# Shaping a minibinder against a VOC domain-containing protein

The target is a VOC domain-containing protein, possibly just one domain of it. Its binding site combines helical surfaces with neighbouring loops and a short stretch of strand.

Target sequence: MAYRFDGLDHVQLAAPEGCEAEARKFFGGILGWEEIPKPATLQKRGGVWFQCGVHQVHIGVQRDFVPAAKAHPAFHVRNLDALRRHLLASGVQITDDDARAEEGVGRFYIHDPYGNRIEFMEKRVTDKRQ

Starting minibinder, 70 residues: MKVDVFLGYKGKYWVFLEYEEDGRTRYPQAIFDKKDSTKKILEEAYKKFKKVYPDLDKKEFYRQLKEALQ

The two are predicted to dock like this:
């Protein structure tokens, strides 16, 4: 009998104590992710959970939090250009990146209010007919 | 219309403007150095938010942001 992996269940991002109100404004208000309830047994830990597509993103409290400079999640976005325009209009600073353009991938990076680096990307269909 | 200030990553001020537009709540942000003068923050935040919310009332925005920076 063999085991297998079925992908991700969720992504955990960390943030300092007291992060919840700003996380709701940034991830809920600006990004448009829907907040989901935490299990009752986890309520006292703080933090806030969101739905992003079919996956959950958990903003978890870490008292001694320091953001990673490089490590980050990447989220696939349909109509990445529309997201880019919306984020710019919302005052979000964007770092553009075309390193994967030959693979048909558009992408850019942002930082959340706690300094976490986040990638948004879209895999485009490449017409290779000759 | 509501103004909120969060002390975020690297001790920077994250200023959020909350306003209603077309039945949706909007949350544009502006980020400032903690060392920036109150005058600079007020003037630059107002200019930035006025571009996305042309009906922004300057007097009330300054009042709320001054209070939030205290």
């Amino acid at each position: 009998m063999a085991y297998r992996f079925d992908g991700l269940d969720h992504v955990q991002l960390a943030a300092p104590e007291g992060c919840e109100a700003e996380a709701r404004k940034f991830f809920g208000g600006i990004l448009g992710w829907e907040e989901i309830p935490k299990p009752a047994t986890l309520q006292k830990r703080g933090g806030v959970w969101f739905q992003c597509g079919v996956h959950q993103v958990h903003i978890g409290v870490q008292r001694d939090f320091v953001p990673a400079a490089k490590a980050h999640p990447a989220f696939h976005v349909r109509n990445l250009d529309a997201l880019r325009r919306h984020l710019l209009a919302s005052g979000v600073q964007i770092t553009d990146d075309d390193a994967r353009a030959e693979e048909g991938v558009g992408r850019f990076y942002i930082h959340d209010p706690y300094g976490n680096r986040i990638e948004f990307m879209e895999k485009r269909v490449t017409d290779k007919r000759q | 219309m509501k103004v909120d200030v969060f002390l975020g990553y690297k001790g920077k001020y994250w200023v959020f403007l909350e306003y209603e537009e077309d039945g949706r709540t909007r949350y544009p942000q502006a980020i400032f150095d903690k060392k920036d003068s109150t005058k600079k923050i007020l003037e630059e935040a107002y200019k930035k938010f006025k571009k996305v919310y042309p009906d922004l009332d300057k007097k009330e925005f300054y009042r709320q942001l001054k209070e939030a920076l205290q």

The binder lays its strands across the site, which includes target Glu22, Lys25, Ile30 and Ser90 in helices, and Pro67, Gly91, Pro113 and Tyr114 in loops. All structures and outcomes here are computed predictions, untested by experiment.

Each candidate makes one or more swaps in the binder and is compared with the running best, initially the starting design. Swaps carry forward only when a candidate takes over that role.

## The third strand at target Ser90

The first candidate is Gln29Val. The glutamine touches target Ile30 and Gly91, and its backbone hydrogen-bonds to that of Ser90. The result is a large predicted gain, and this becomes the running best. Valine keeps the backbone bond and Gly91 but leaves Ile30, while binder Trp14 gains contact with target Phe26. A medium-sized nonpolar side chain probably helps this strand settle against the target.

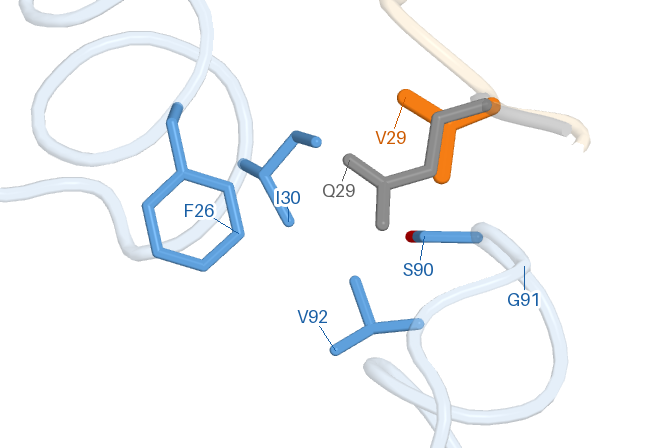
Gln29Val near target Phe26, Ile30, Ser90, Gly91 and Val92, with the old side chain gray, the new one orange and target residues blue. Throughout, dashed lines are the polar contacts of just the one model drawn; the text follows the consensus of the predictions, so the two can differ.

## The strands facing target Glu22 and Pro113

Gly8Ala adds a methyl group where glycine only grazes target Pro113. A large predicted loss follows. Alanine rests against that proline, suggesting that even a small side chain crowds the spot, or that the backbone needs glycine's flexibility.

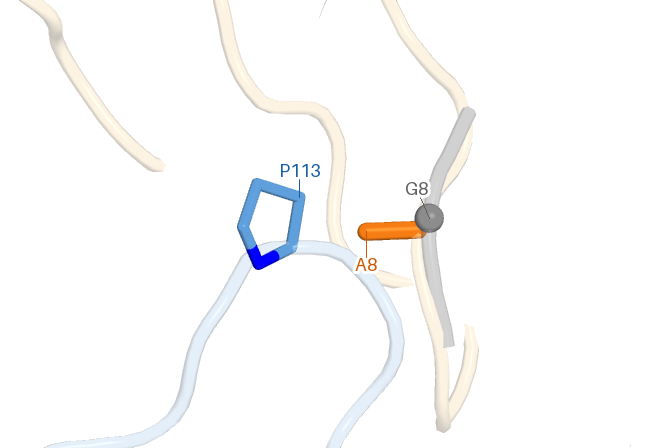
Gly8Ala beside target Pro113.

Phe16Trp enlarges a second-strand ring lying against target Lys25. This candidate is a poorer predicted binder. Tryptophan reaches target Glu22, Lys25, Phe26 and Ile30 and hydrogen-bonds to Glu22, but accommodating its bulk may cost more than those contacts return.

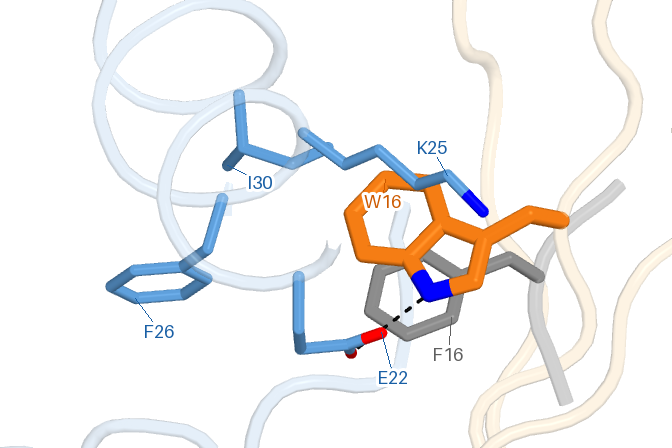
Phe16Trp with target Glu22, Lys25, Phe26 and Ile30.

On the first strand, Phe6Leu replaces a ring touching target Glu22, Pro113 and Tyr114. Predicted binding is about unchanged. Leucine keeps Glu22 and Pro113, so the contact with Tyr114 appears dispensable here.

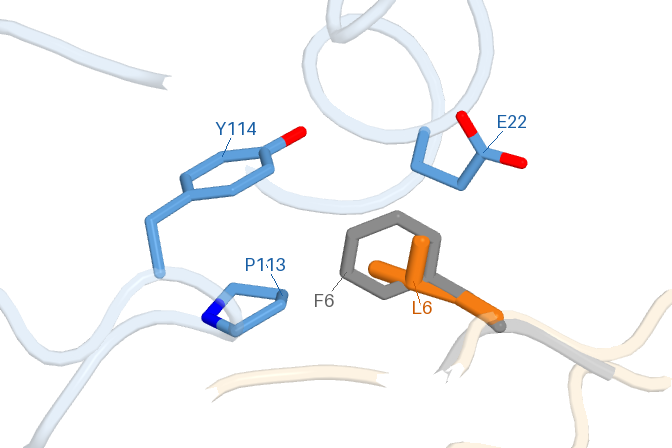
Phe6Leu with target Glu22, Pro113 and Tyr114.

Next comes Tyr9Arg/Phe16Tyr. Binder Tyr9 lies against target Pro67, Tyr114 and Gly115 and shares a backbone hydrogen bond with Pro113, while binder Phe16 meets target Lys25. The pair gives a large predicted loss. The binder can no longer be placed reliably, so its contacts are unknown and neither swap can be blamed alone.

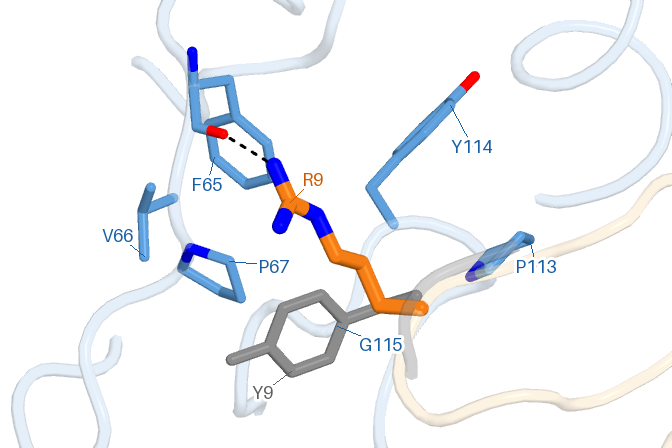
Tyr9Arg with target Phe65, Val66, Pro67, Pro113, Tyr114 and Gly115.

Phe6His/Tyr9Pro changes both first-strand rings beside target Pro113 and Tyr114. Together they make a poorer predicted binder. Histidine keeps the phenylalanine's partners and adds a hydrogen bond to the Pro113 backbone. Proline still touches target Pro67 and Tyr114 but loses Gly115 and the backbone bond. Its lack of an amide hydrogen is a plausible cause, though the swaps are not separated.

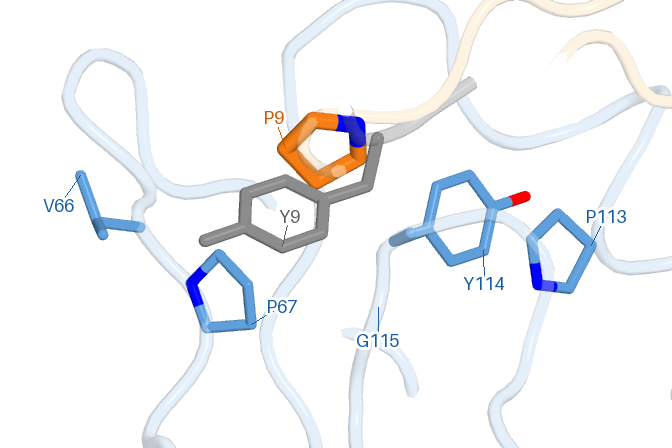
Tyr9Pro with target Val66, Pro67, Pro113, Tyr114 and Gly115.

## Around target Gly91

Ile31Val shortens a third-strand residue that just brushes target Gly91. The prediction hardly moves. Valine has no lasting target contact, which suggests that the original touch contributes little.

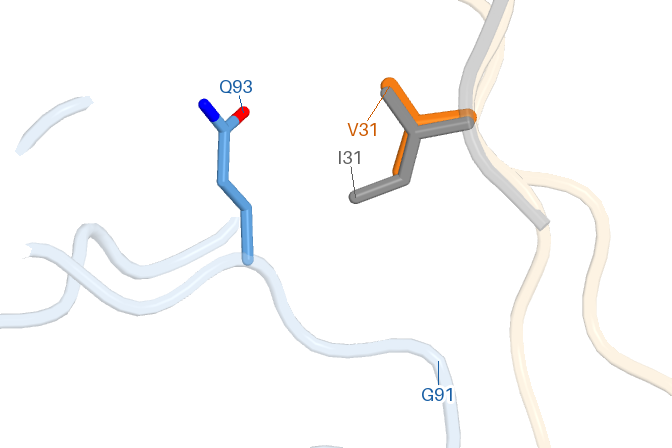
Ile31Val near target Gly91 and Gln93.

Lys48Gln removes a positive charge from the binder's first helix, at a residue that also skims target Gly91. It brings a predicted gain and joins the running best. Glutamine touches Gly91 just as lightly. Binder Asp4 no longer sits close to the like-charged target Glu22, but that also happens with Ile31Val to no benefit, so the contacts leave this gain unexplained.

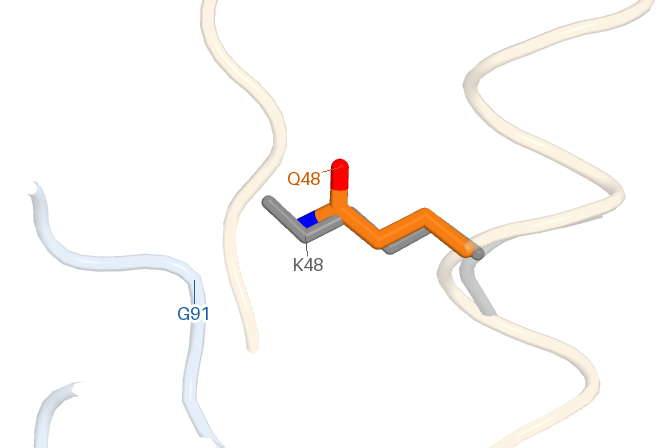
Lys48Gln near target Gly91.

Pro28His/Val29Leu alters third-strand neighbours: the proline rests on target Ser90, and the valine now touches Gly91 and Val92. There is no clear predicted gain or loss. Histidine hydrogen-bonds to the backbones of target Ala89 and Ser90, and leucine preserves valine's contacts. Elsewhere, binder Tyr27 reaches target Ile30, and binder Tyr9 trades target Pro67 and Tyr114 for His111. These changes may offset one another.

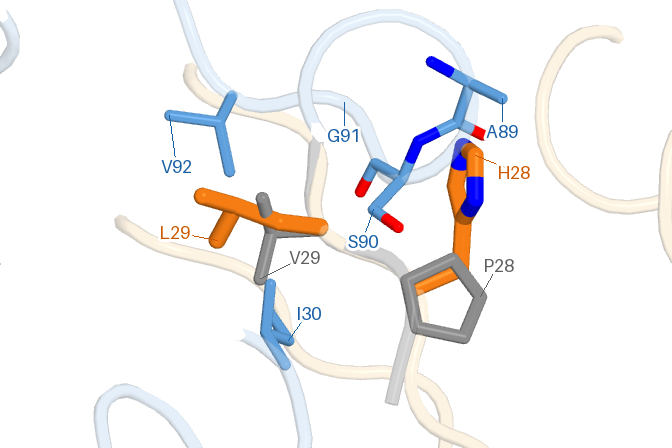
Pro28His/Val29Leu with target Ile30, Ala89, Ser90, Gly91 and Val92.

Arg26Lys exchanges a third-strand residue with no persistent partner on the target. Predicted binding stays about level. Lysine also stays clear and keeps the charge, so the target probably encounters little difference.

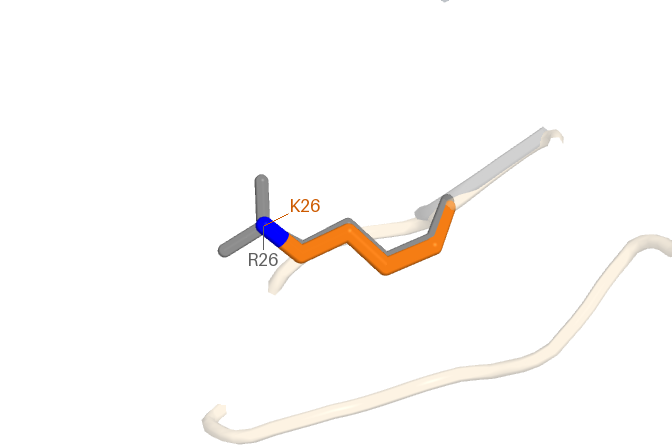
Arg26Lys, with no target residue near enough to draw.

## Across the face of the sheet

Phe16Trp/Gln48Leu replaces the ring on target Lys25 and the glutamine grazing target Gly91. This is a much poorer predicted binder. Tryptophan makes the same contacts as before, while leucine makes no steady ones. Binder Pro28 and Val29 lose target Ser90 and Val92 respectively, and binder Asp4 again approaches target Glu22. Tryptophan's earlier result suggests that it contributes, but leucine's share is uncertain.

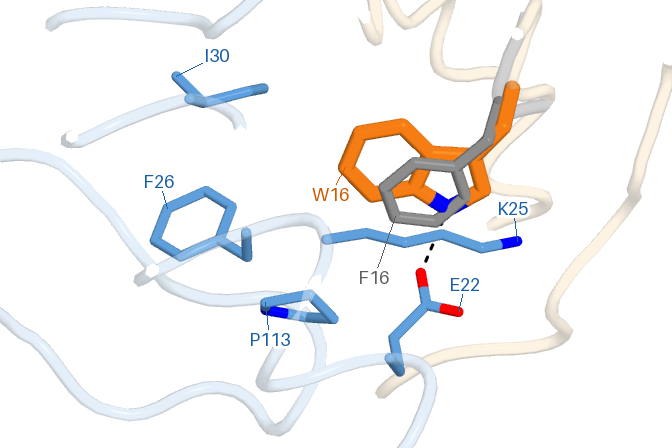
Phe16Trp with target Glu22, Lys25, Phe26, Ile30 and Pro113.

Tyr9His puts a smaller ring where tyrosine meets target Pro67, Tyr114 and Gly115. The predicted outcome is roughly a tie. Histidine retains those partners and the backbone bond to target Pro113. Given the arginine and proline candidates, a flat ring with an available backbone amide may be what this position needs.

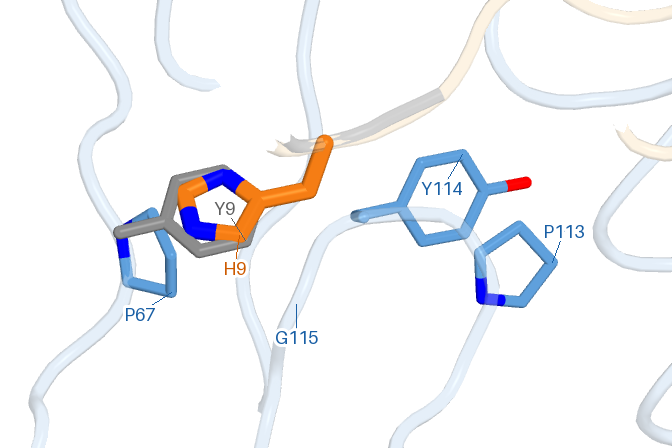
Tyr9His with target Pro67, Pro113, Tyr114 and Gly115.

Asp4Thr/Pro28Leu replaces an aspartate salt-bridged to target Lys25 and the proline on target Ser90. A predicted gain makes this the running best. Threonine hydrogen-bonds to Lys25, leucine stays on Ser90, and binder Tyr27 and Val29 both pick up target Ile30. Both new residues generally suit strands better than those they replace, and threonine brings no negative charge toward target Glu22. Either swap could be responsible.

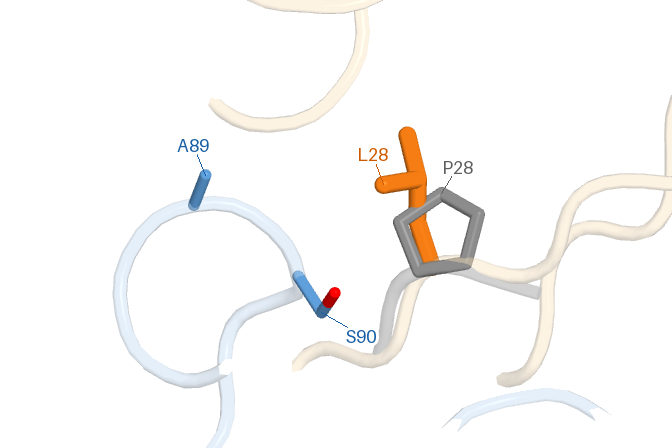
Pro28Leu beside target Ala89 and Ser90.

## The target's Lys25 helix and the rim of the site

Tyr27Phe removes the hydroxyl from a ring lying along target Lys25, Gly29 and Ile30. Little changes in the prediction. Phenylalanine keeps the same partners, implying that the ring does the work.

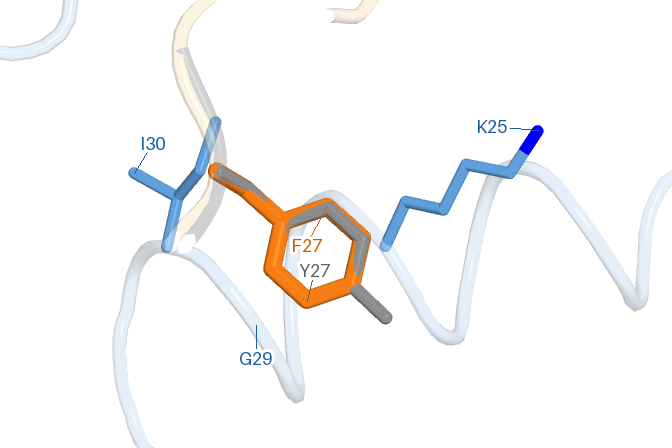
Tyr27Phe against target Lys25, Gly29 and Ile30.

Tyr27Phe/Phe61Leu combines that swap with one in the binder's second helix, where Phe61 has no regular target contact. The candidate is a comparable predicted binder. Phe27 again covers the target helix and Leu61 stays off the interface, so the smaller side chain seems tolerated.

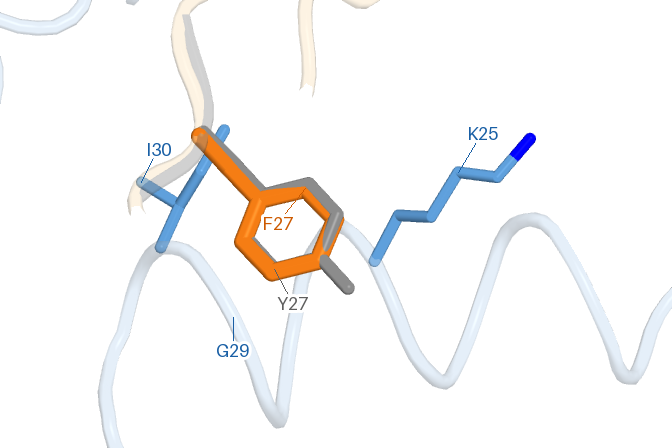
Tyr27Phe from the paired swap, with target Lys25, Gly29 and Ile30.

Ile31Val returns, with the isoleucine now resting against target Gln93. The swap is about neutral for predicted binding. Valine scarcely reaches Gln93, suggesting that close contact there matters little.

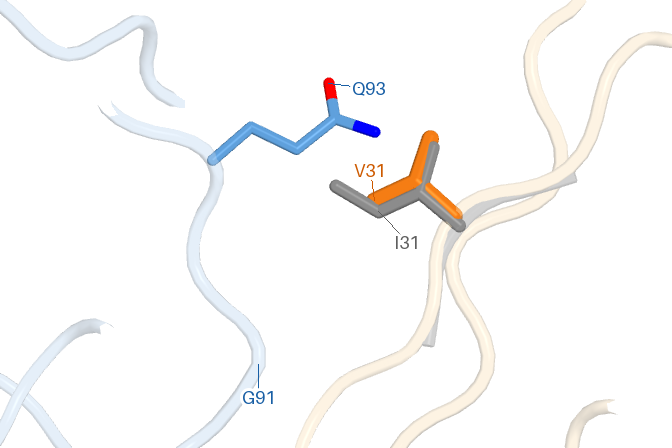
Ile31Val beside target Gly91 and Gln93.

Phe6Arg/Val29Ala changes the ring on target Glu22, Pro113 and Tyr114, and the valine on target Ile30, Gly91 and Val92. The predicted loss is large. No dependable bound arrangement emerges. Removing nonpolar bulk from separate parts of the interface may be the cause, but the swaps cannot be judged individually.

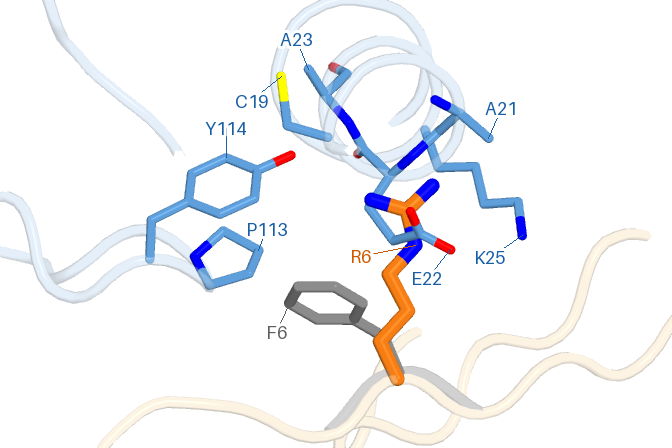
Phe6Arg, overlaid on the earlier design's pose, with target Cys19, Ala21, Glu22, Ala23, Lys25, Pro113 and Tyr114.

## The whole interface

The overall best carries Asp4Thr/Pro28Leu/Gln29Val/Lys48Gln. It is a far better predicted binder than the start, and its interface is modelled with confidence.

Final sequence: MKVTVFLGYKGKYWVFLEYEEDGRTRYLVAIFDKKDSTKKILEEAYKQFKKVYPDLDKKEFYRQLKEALQ

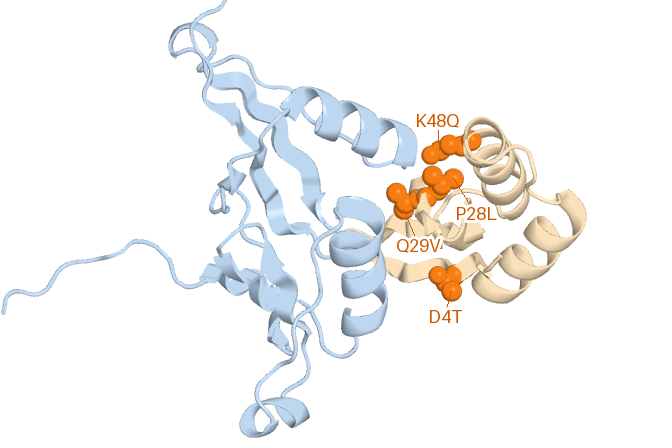
The final complex, with the target pale blue, the binder pale orange and side chains that differ from the start as orange spheres.

The predictions favor a largely nonpolar sheet anchored by backbone hydrogen bonds, from binder position 9 to target Pro113 and from binder position 29 to target Ser90. Position 9 suits tyrosine or histidine. Position 29 strongly prefers valine to glutamine, with leucine tolerated in a paired swap.

Around these anchors, the favored binder has phenylalanine or leucine at 6, phenylalanine at 16, and tyrosine or phenylalanine at 27. Its Trp14 touches target Phe26, Asp112 and Pro113, although no alternative is tried. Binder Thr4 and Leu28 are favored as a pair, and Gln48 helps for unclear reasons. Binder positions 26, 31 and 61 accept conservative swaps.

The predictions argue against replacing binder Gly8 even with alanine, or enlarging position 16 to tryptophan. Less certainly, because the evidence comes from pairs, they disfavor arginine at 6 or 9, proline at 9, alanine at 29 and leucine at 48. On this surface, extra contacts alone do not make a better predicted binder.